The target is a putative gamma-glutamylcyclotransferase from Gammaproteobacteria.

Target sequence: MSNLFCYGTLMYKPLLRALLERDLSAEPATLEGYACFAIRSAAYPGIVAAEGNRVSGLLVRDIPPGAWLGLDRYEGEFYRRETVAVVLADDSEVEASTYVMRPRFRSRLSQRAWQYGPEAERYAAAQCEALLQRKGR

Starting nanobody, numbered sequentially along the chain: QVQLVESGGGLVQPGGSLRLSCAASGSISIFVLMGWYRQAPGEQRESVASMRSFGGAKYADSVKGRFTISRDNAKNTVALQMNSLKPEDTAVYYCHALRLGPGSEENYWGQGTQVTVSS

Here is the predicted structure of the unmutated complex.
Amino acid sequence: MSNLFCYGTLMYKPLLRALLERDLSAEPATLEGYACFAIRSAAYPGIVAAEGNRVSGLLVRDIPPGAWLGLDRYEGEFYRRETVAVVLADDSEVEASTYVMRPRFRSRLSQRAWQYGPEAERYAAAQCEALLQRKGR
Amino acid sequence: QVQLVESGGGLVQPGGSLRLSCAASGSISIFVLMGWYRQAPGEQRESVASMRSFGGAKYADSVKGRFTISRDNAKNTVALQMNSLKPEDTAVYYCHALRLGPGSEENYWGQGTQVTVSS
């Protein structure tokens, strides 16, 4: 079992629950040493290593070993899974995996900082509906 | 570009069995969902069975206990075993795959294979 740090579309818990097919325990967490940028013309972001910066997101505990294949398929080729340490509200540090922008796709990032909000939530909700086969055909 | 090709359809008597197969021309590793739909004349296309990357199979109520979906990642195929076939199972059956993720919501469909259940 290992932990996931979400900062983008997977912060929408119904989507993550649908991908994992289980109930989830999630809590606020911060990833230090990375910056989150908007991707041009997109509702989803990318993170890159950037000393002195931080990313707000969620820690999701105890991802089953078999579930990582589905998460990797969802995130696709823009991102690479990396092991990181995240900081919780009580200042404790927890090891987690997260999805970092691959070097060959970094040119898609704008210089605009990105935060999870209503646009990202609508995008993730639409993807959740597609996965659950609830959208009109 | 991935293409999906169905095979295994045909004419069968009520109570018979057929096995449908869907071959993908490329890697199926990009799909979060694969499955089968069917469409009878004058009806809307409906989901029959689906399988997520790491979740269980899901079936329409009308086929539960009779149909079984399976996946062979090494051969890039998904199959539908159809047992105890009924005339109401008569339809064109389509292989379906969904690529979903940041920047992607892509549905892939095969050309369809006819299944006819008739005395």
């Amino acid at each position: 079992m290992s932990n996931l740090f979400c900062y983008g579309t997977l912060m929408y818990k119904p989507l993550l629950r649908a991908l994992l097919e289980r109930d989830l325990s999630a809590e606020p967490a911060t990833l230090e040493g990375y910056a989150c940028f908007a991707i041009r013309s997109a509702a989803y972001p990318g993170i890159v290593a950037a000393e002195g910066n931080r990313v707000s997101g969620l820690l999701v505990r105890d991802i089953p070993p078999g579930a990582w294949l589905g998460l990797d398929r969802y995130e696709g080729e823009f991102y690479r899974r990396e092991t990181v340490a995240v900081v919780l509200a009580d200042d404790s540090e927890v090891e987690a995996s997260t999805y970092v922008m691959r070097p060959r796709f970094r040119s898609r990032l704008s210089q605009r900082a990105w935060q999870y909000g209503p646009e990202a939530e609508r995008y993730a909700a639409a993807q959740c509906e597609a996965l659950l086969q609830r959208k009109g055909r | 570009q991935v293409q999906l090709v169905e095979s295994g359809g045909g004419l069968v008597q009520p109570g018979g069995s057929l096995r449908l197969s869907c071959a993908a021309s490329g890697s199926i590793s990009i799909f979060v969902l694969m499955g089968w739909y069917r469409q009878a004349p004058g009806e809307q296309r409906e989901s029959v069975a689906s399988m997520r990357s790491f979740g269980g199979a899901k079936y329409a109520d009308s086929v539960k206990g009779r149909f079984t979906i399976s996946r062979d990642n090494a051969k890039n195929t998904v199959a539908l075993q159809m047992n105890s076939l009924k005339p109401e199972d008569t339809a064109v059956y389509y292989c379906h795959a969904l690529r979903l993720g940041p920047g992607s919501e892509e549905n892939y469909w095969g050309q369809g294979t006819q299944v006819t259940v008739s005395s």

Nothing here was measured: the structures and the effects on binding all come from computer predictions.

## Step 1: positions 56 and 100

Is Gly56Ser/Leu100Ile in the nanobody a good idea or a bad idea for binding?

Prediction: A good idea; modelled affinity rises. In CDR2, Ser56 keeps glycine's backbone hydrogen bond to the target's Glu21 and adds one through its hydroxyl, a natural partner for a carboxylate. In CDR3, Ile100 rests against target Tyr74, Gln127 and Leu131, as leucine did. The added bond may explain the gain, though this step cannot separate the replacements. Both enter the working design.

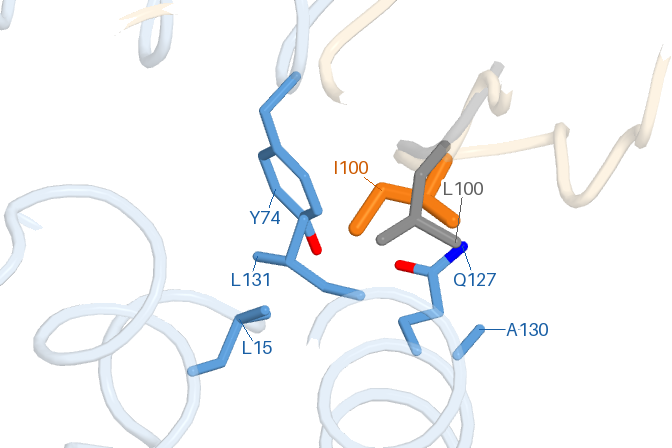
Leu100Ile near Tyr74, Gln127 and Leu131, with the old side chain gray, the new one orange and target residues blue. Dashes in these pictures mark polar contacts in a single prediction; the discussion ignores those that don't recur across predictions.

## Step 2: positions 50 and 101

Does Ser50Asn/Gly101Ile raise binding?

Prediction: It doesn't; expected binding falls sharply, and no reliable complex emerges. In the working design, CDR2's Ser50 hydrogen-bonds to target Gln133, while the backbone of CDR3's Gly101 bonds to target Tyr123 and Gln127. A branched side chain could crowd that close approach, but either replacement may be responsible. Neither is kept.

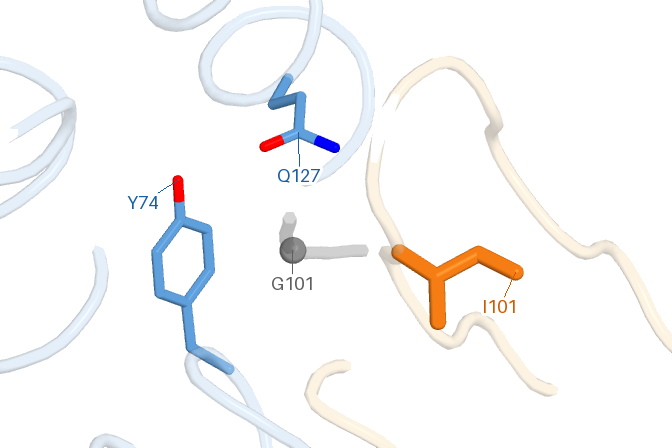
Gly101Ile laid onto the earlier design's pose, beside target Tyr74 and Gln127.

## Step 3: position 29

After Ser29Pro, does binding to the target go down?

Prediction: Yes, modelled binding goes down. Ser29 in CDR1 hydrogen-bonds to target Arg73 through both backbone and side chain, whereas proline makes no lasting contact. It lacks the hydroxyl and restricts the backbone, which probably costs those bonds. Farther away, the binder's Gly103 and Ser104 lose backbone bonds to target Tyr123 and Gln127, respectively. Ser29 stays.

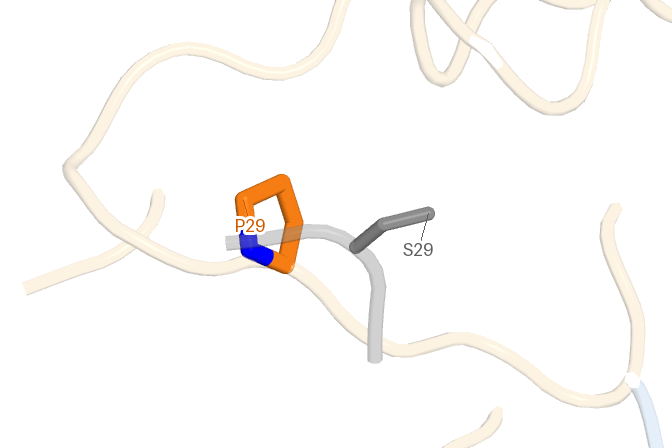
Ser29Pro, with the old binder laid onto the new pose and no target residue close enough to draw.

## Step 4: positions 54 and 101

Does Phe54Lys/Gly101Tyr make a better binder, a worse one or an equivalent one?

Prediction: A much worse one, which the model cannot place with confidence. Phe54 in CDR2 lies against target Leu20, Pro64, Gly66 and Ala67, a largely nonpolar patch with little to offer a charged lysine. Tyrosine at 101 adds a ring where glycine's backbone meets the target. Either could be disruptive, and both are dropped.

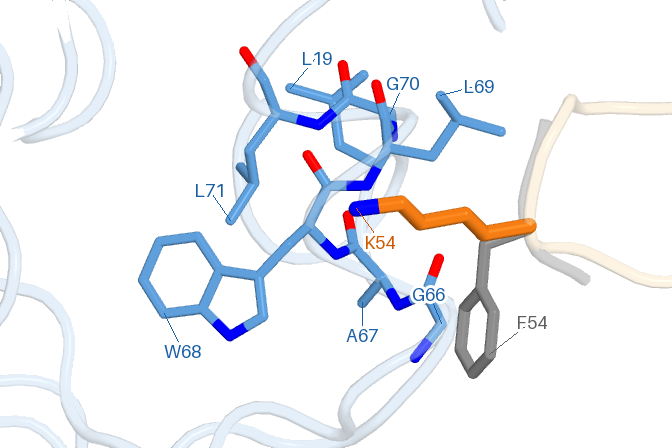
Phe54Lys laid onto the earlier design's pose, near target Leu19, Gly66, Ala67 and Gly70.

## Step 5: position 105

Would the nanobody bind better or worse after Glu105Phe?

Prediction: Better, according to the model. Glu105 in CDR3 forms a salt bridge with target Lys135; phenylalanine instead lies along the target helix at Ala126, Gln127 and Ala130. Small alanines leave a surface that a ring can cover, which seems worth more than the charge pair. Elsewhere, the binder's Ser47 gains a hydrogen bond to target Gln133, while its Phe31 and Asn73 lose theirs to target Arg73. Phe105 joins the working design.

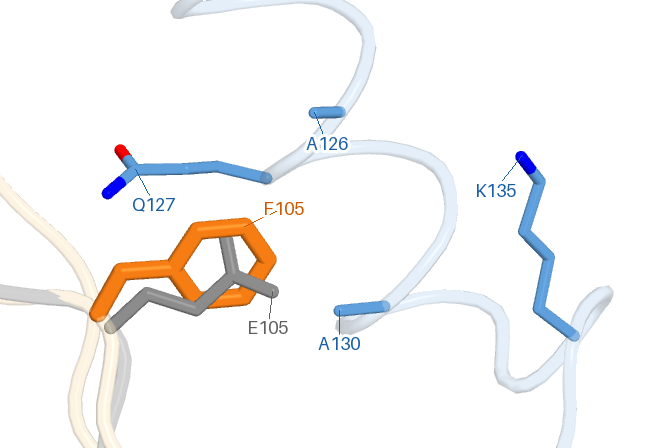
Glu105Phe with target Ala126, Gln127, Ala130 and Lys135.

## Step 6: positions 100 and 105

Relative to the working design, would Ile100Val/Phe105Pro raise or lower binding?

Prediction: Most likely lower it, by a lot. The shorter Val100 still touches target Tyr74 but no longer reaches Gln127 or Leu131. Pro105 keeps target Gln127 and Ala130 but gives up Ala126, and the binder's Pro102 slips off target Tyr74. Thinner packing by CDR3 is a plausible cause, although the blame cannot be divided. The working design is unchanged.

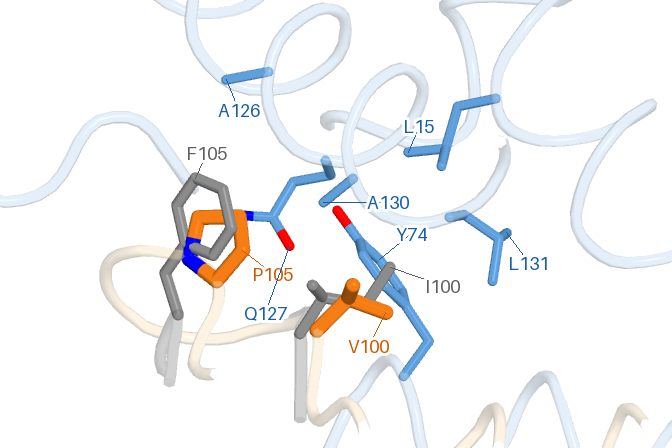
Ile100Val/Phe105Pro among target Tyr74, Ala126, Gln127, Ala130 and Leu131.

## Step 7: positions 101 and 105

Is Gly101Leu/Phe105Glu a good move or a bad one for binding?

Prediction: A bad one; expected binding drops steeply, with no dependable pose. Glutamate removes the ring that covers target Ala126, Gln127 and Ala130. Yet earlier designs dock with Glu105, so suspicion falls mainly on leucine, which may obstruct Gly101's backbone bonds to target Tyr123 and Gln127. Neither replacement carries forward.

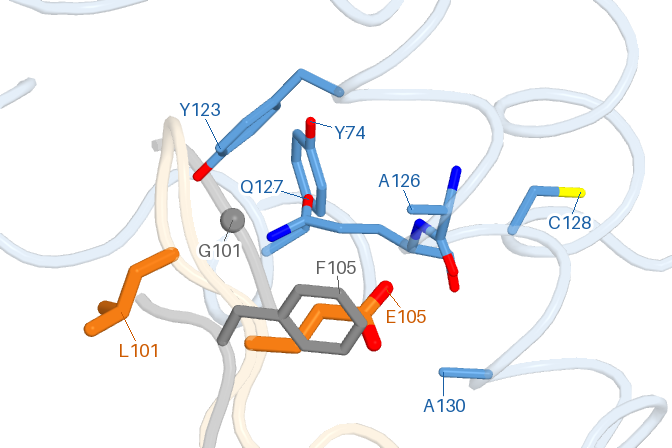
Gly101Leu/Phe105Glu laid onto the earlier design's pose, near target Tyr74, Tyr123, Gln127 and Ala130.

## Step 8: positions 57 and 104

Does Ala57Thr/Ser104Tyr strengthen binding?

Prediction: It does, in the model. Ser104 in CDR3 offers only a backbone hydrogen bond to target Gln127. Tyrosine keeps it, sets its ring against target Glu77 and Phe78, and hydrogen-bonds to Glu77. Position 57 in CDR2 makes no stable target contact with either residue, so Tyr104 is the likelier contributor, though it is not tested alone. The binder's Ser56 loses its backbone bond to target Glu21 but retains the side-chain bond. Both replacements enter the working design.

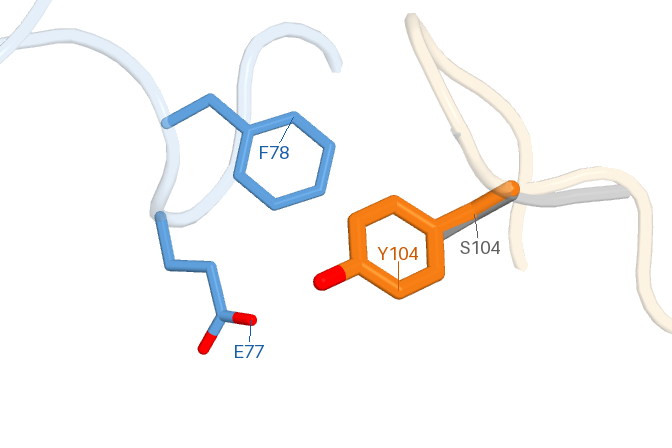
Ser104Tyr beside target Glu77 and Phe78.

## Step 9: position 101

With Gly101Leu alone, does binding go down?

Prediction: Yes, computed binding goes far down, and the model finds no convincing arrangement. This replacement suffices to undo the pose in which Gly101's backbone bonds to target Tyr123 and Gln127. There may be no room for a bulky side chain, or the loop may need a bend that glycine makes easily. Gly101 remains.

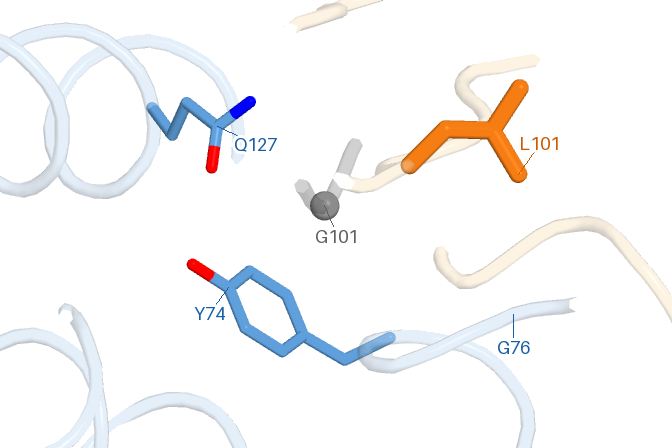
Gly101Leu laid onto the earlier design's pose, near target Tyr74, Gly76 and Gln127.

## Step 10: positions 33 and 101

Is the binder better, worse or equivalent with Leu33Asn/Gly101Leu?

Prediction: Far worse, with no trustworthy complex. Leu33 in CDR1 leans on target Gln133, and asparagine makes that position polar. Since Leu101 alone already disrupts the pose, this step says little about Asn33 except that it offers no rescue. Both are set aside.

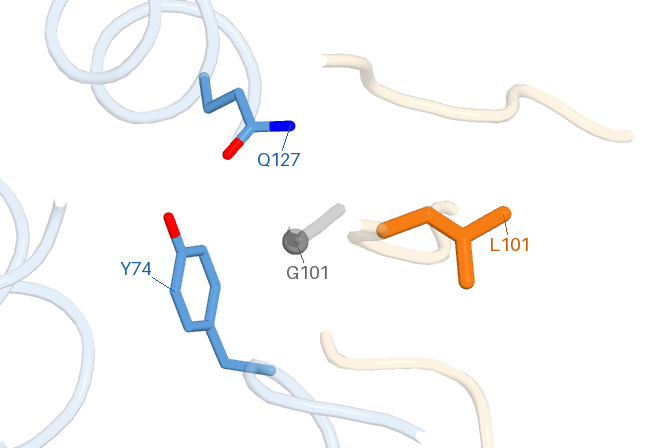
Gly101Leu laid onto the earlier design's pose, beside target Tyr74 and Gln127.

## Step 11: positions 33 and 56

Would binding be better or worse after Leu33Val/Ser56Asp?

Prediction: Much worse, apparently. Asp56 trades serine's hydrogen bond with target Glu21 for a negative charge close to that same acid, which should repel it. Val33 touches target Leu131 in place of Gln133. The binder's Ser47 also loses its bond to Gln133, and its Tyr104 leaves target Phe78. Repulsion is an appealing explanation, but valine may contribute. Leu33 and Ser56 stay.

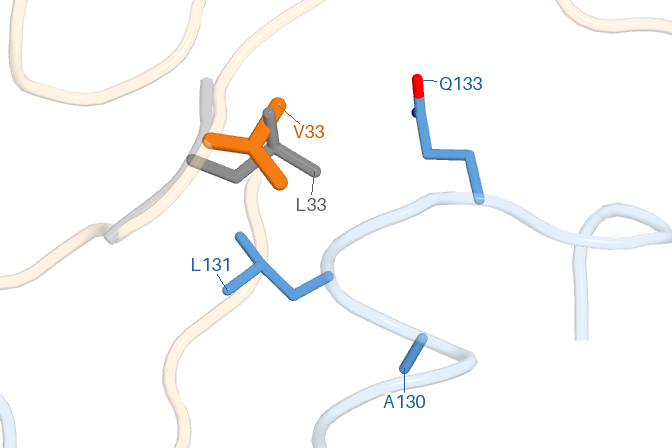
Leu33Val near target Ala130, Leu131 and Gln133.

## Step 12: positions 102 and 103

Should Pro102Ser/Gly103Asn raise or lower binding compared with the working design?

Prediction: Lower it greatly, in all likelihood; no pose is reliable. In CDR3, Pro102 nestles among target Tyr44, Tyr74, Glu75 and Tyr79, and Gly103's backbone bonds to target Tyr44 and Tyr123. Proline's ring suits aromatic surroundings. Serine offers less nonpolar surface, while asparagine may crowd or reshape the turn. Their effects cannot be separated, and neither is adopted.

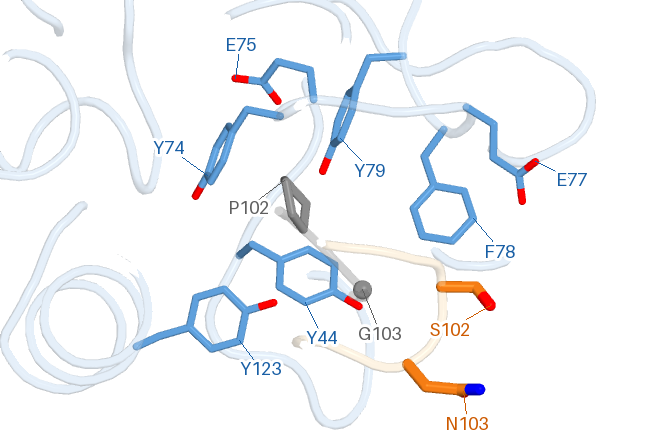
Pro102Ser/Gly103Asn laid onto the earlier design's pose, among target Tyr44, Tyr74, Tyr79 and Tyr123.

## Step 13: positions 52 and 54

Is Arg52Lys/Phe54Trp a good idea or a bad idea?

Prediction: A bad idea; modelled binding drops heavily and the nanobody shifts on the target. In CDR2, Lys52 preserves arginine's salt bridge with target Glu21, but loses its hydrogen bond to the Ala18 backbone and its contact with Leu131. Phe54 covers target Leu20, Glu21, Gly66, Ala67 and Gly70, whereas tryptophan only grazes Leu19. The larger ring may not fit, though either replacement could drive the shift. Both are dropped.

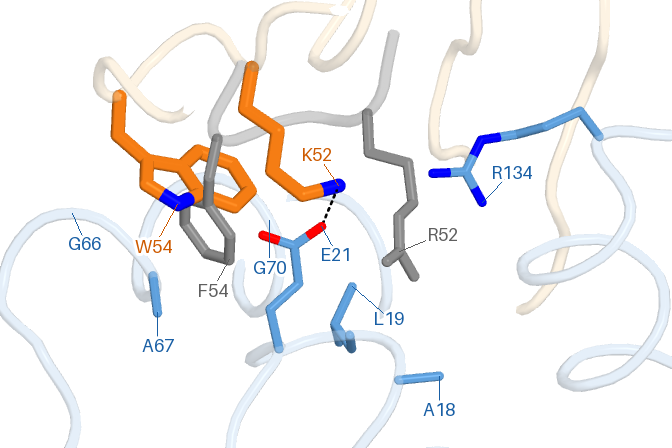
Arg52Lys/Phe54Trp near target Ala18, Leu19, Glu21, Gly66 and Ala67.

## Step 14: position 100

Does Ile100Leu raise binding?

Prediction: It doesn't; expected binding is about level. Both residues are nonpolar, equal in size, and in contact with target Tyr74, Gln127 and Leu131. Their branching seems to matter little, which suggests that Ser56 supplies the gain in step 1. The working design keeps Ile100.

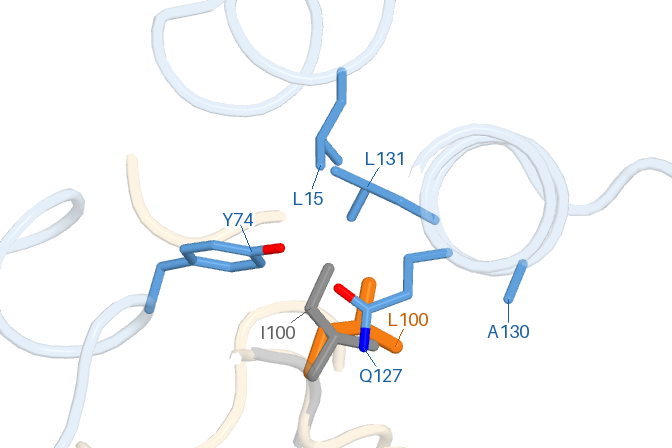
Ile100Leu beside target Tyr74, Gln127 and Leu131.

## Step 15: position 98

After Leu98Asp, does binding weaken?

Prediction: Yes, it weakens greatly in the model. Leu98 in CDR3 presses against target Ala130 and Leu131. Aspartate gives up both for a salt bridge with target Arg137, and the binder's Val32 also leaves Leu131. The new charge pair apparently cannot repay the lost nonpolar packing, echoing the trade at position 105. Leu98 is retained.

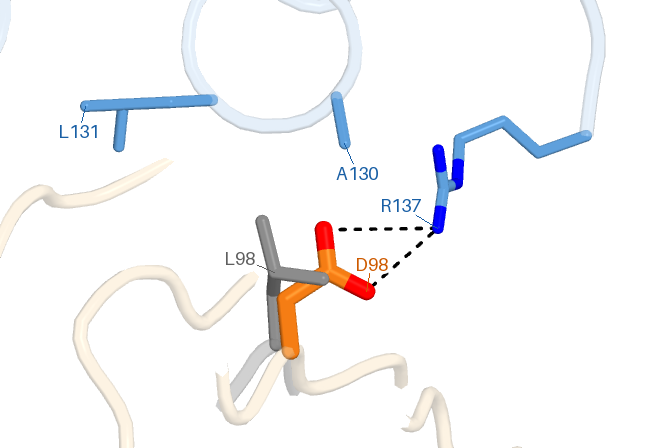
Leu98Asp with target Ala130, Leu131 and Arg137.

## Step 16: positions 98 and 105

Does Leu98Asn/Phe105Leu give a better, worse or equivalent binder?

Prediction: A far worse one, without a credible docked structure. The binder's Leu98 and Phe105 together cover the target helix at Ala126, Gln127, Ala130 and Leu131. Asparagine is uncharged but still polar, and leucine lacks phenylalanine's broad face. Poorer coverage is a reasonable guess, with neither replacement isolated. The working design stands.

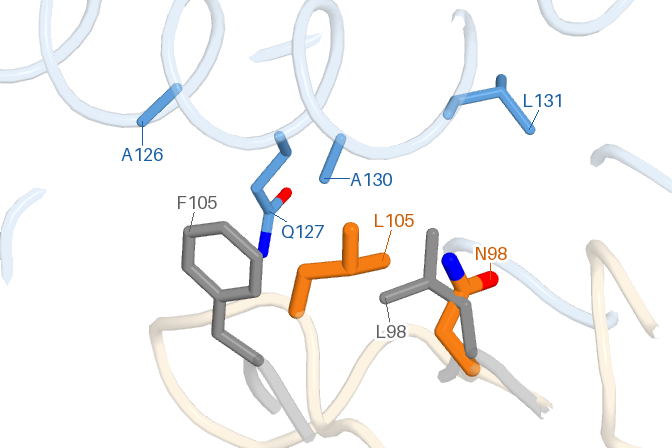
Leu98Asn/Phe105Leu laid onto the earlier design's pose, along target Ala126, Gln127, Ala130 and Leu131.

## Step 17: position 54

Would the nanobody bind better or worse with Phe54Ala?

Prediction: Much worse; the model no longer settles on a pose. Alanine removes the ring that spans target Leu20, Glu21, Gly66, Ala67 and Gly70. As the only replacement, it marks Phe54 as a likely anchor. Together with the lysine and tryptophan variants, it suggests that this patch needs a nonpolar side chain of fitting size. Phe54 stays.

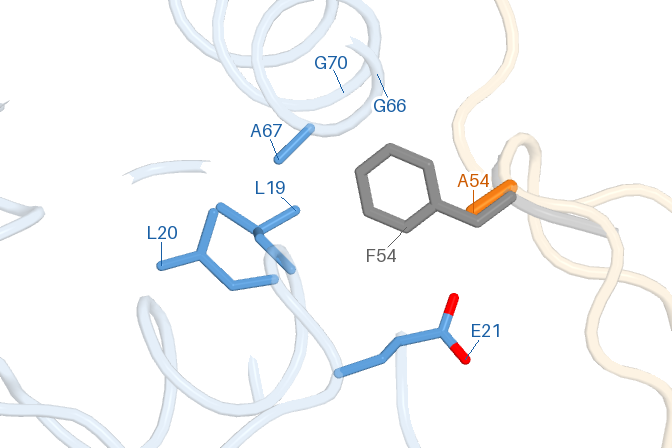
Phe54Ala laid onto the earlier design's pose, near target Leu20, Glu21, Gly66, Ala67 and Gly70.

## What the target wants

The best design overall comes from step 8 and carries Gly56Ser/Ala57Thr/Leu100Ile/Ser104Tyr/Glu105Phe. Its interface is modelled with confidence, and it is predicted to bind far better than the starting nanobody.

Final sequence: QVQLVESGGGLVQPGGSLRLSCAASGSISIFVLMGWYRQAPGEQRESVASMRSFGSTKYADSVKGRFTISRDNAKNTVALQMNSLKPEDTAVYYCHALRIGPGYFENYWGQGTQVTVSS

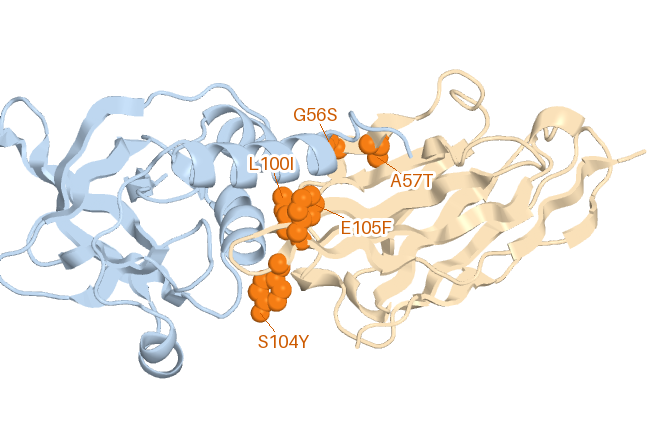
The whole final complex, with the target pale blue, the binder pale orange and side chains that differ from the start as orange spheres.

The predictions favor nonpolar coverage of the target helix from Ala126 to Leu131, using leucine at binder position 98, isoleucine or leucine at 100, and phenylalanine at 105. Between these, they favor keeping Gly101, Pro102 and Gly103 against the target's tyrosines, followed by Tyr104 reaching target Glu77 and Phe78.

In CDR2, they favor Phe54 on the patch around target Leu20, Gly66 and Ala67, with Arg52 and Ser56 as positive and neutral partners for target Glu21. In CDR1, they favor Ser29 bonding to target Arg73. The binder's Tyr37, Ser47 and Ser50 also bond to target Gln133, though none is tested alone.

The clearest things to avoid, by these predictions, are bulk at 101, loss of the ring at 54, proline at 29, and trading nonpolar packing for a salt bridge at 98 or 105. Paired replacements also caution against an acid at 56, tryptophan at 54 and a shorter side chain at 100.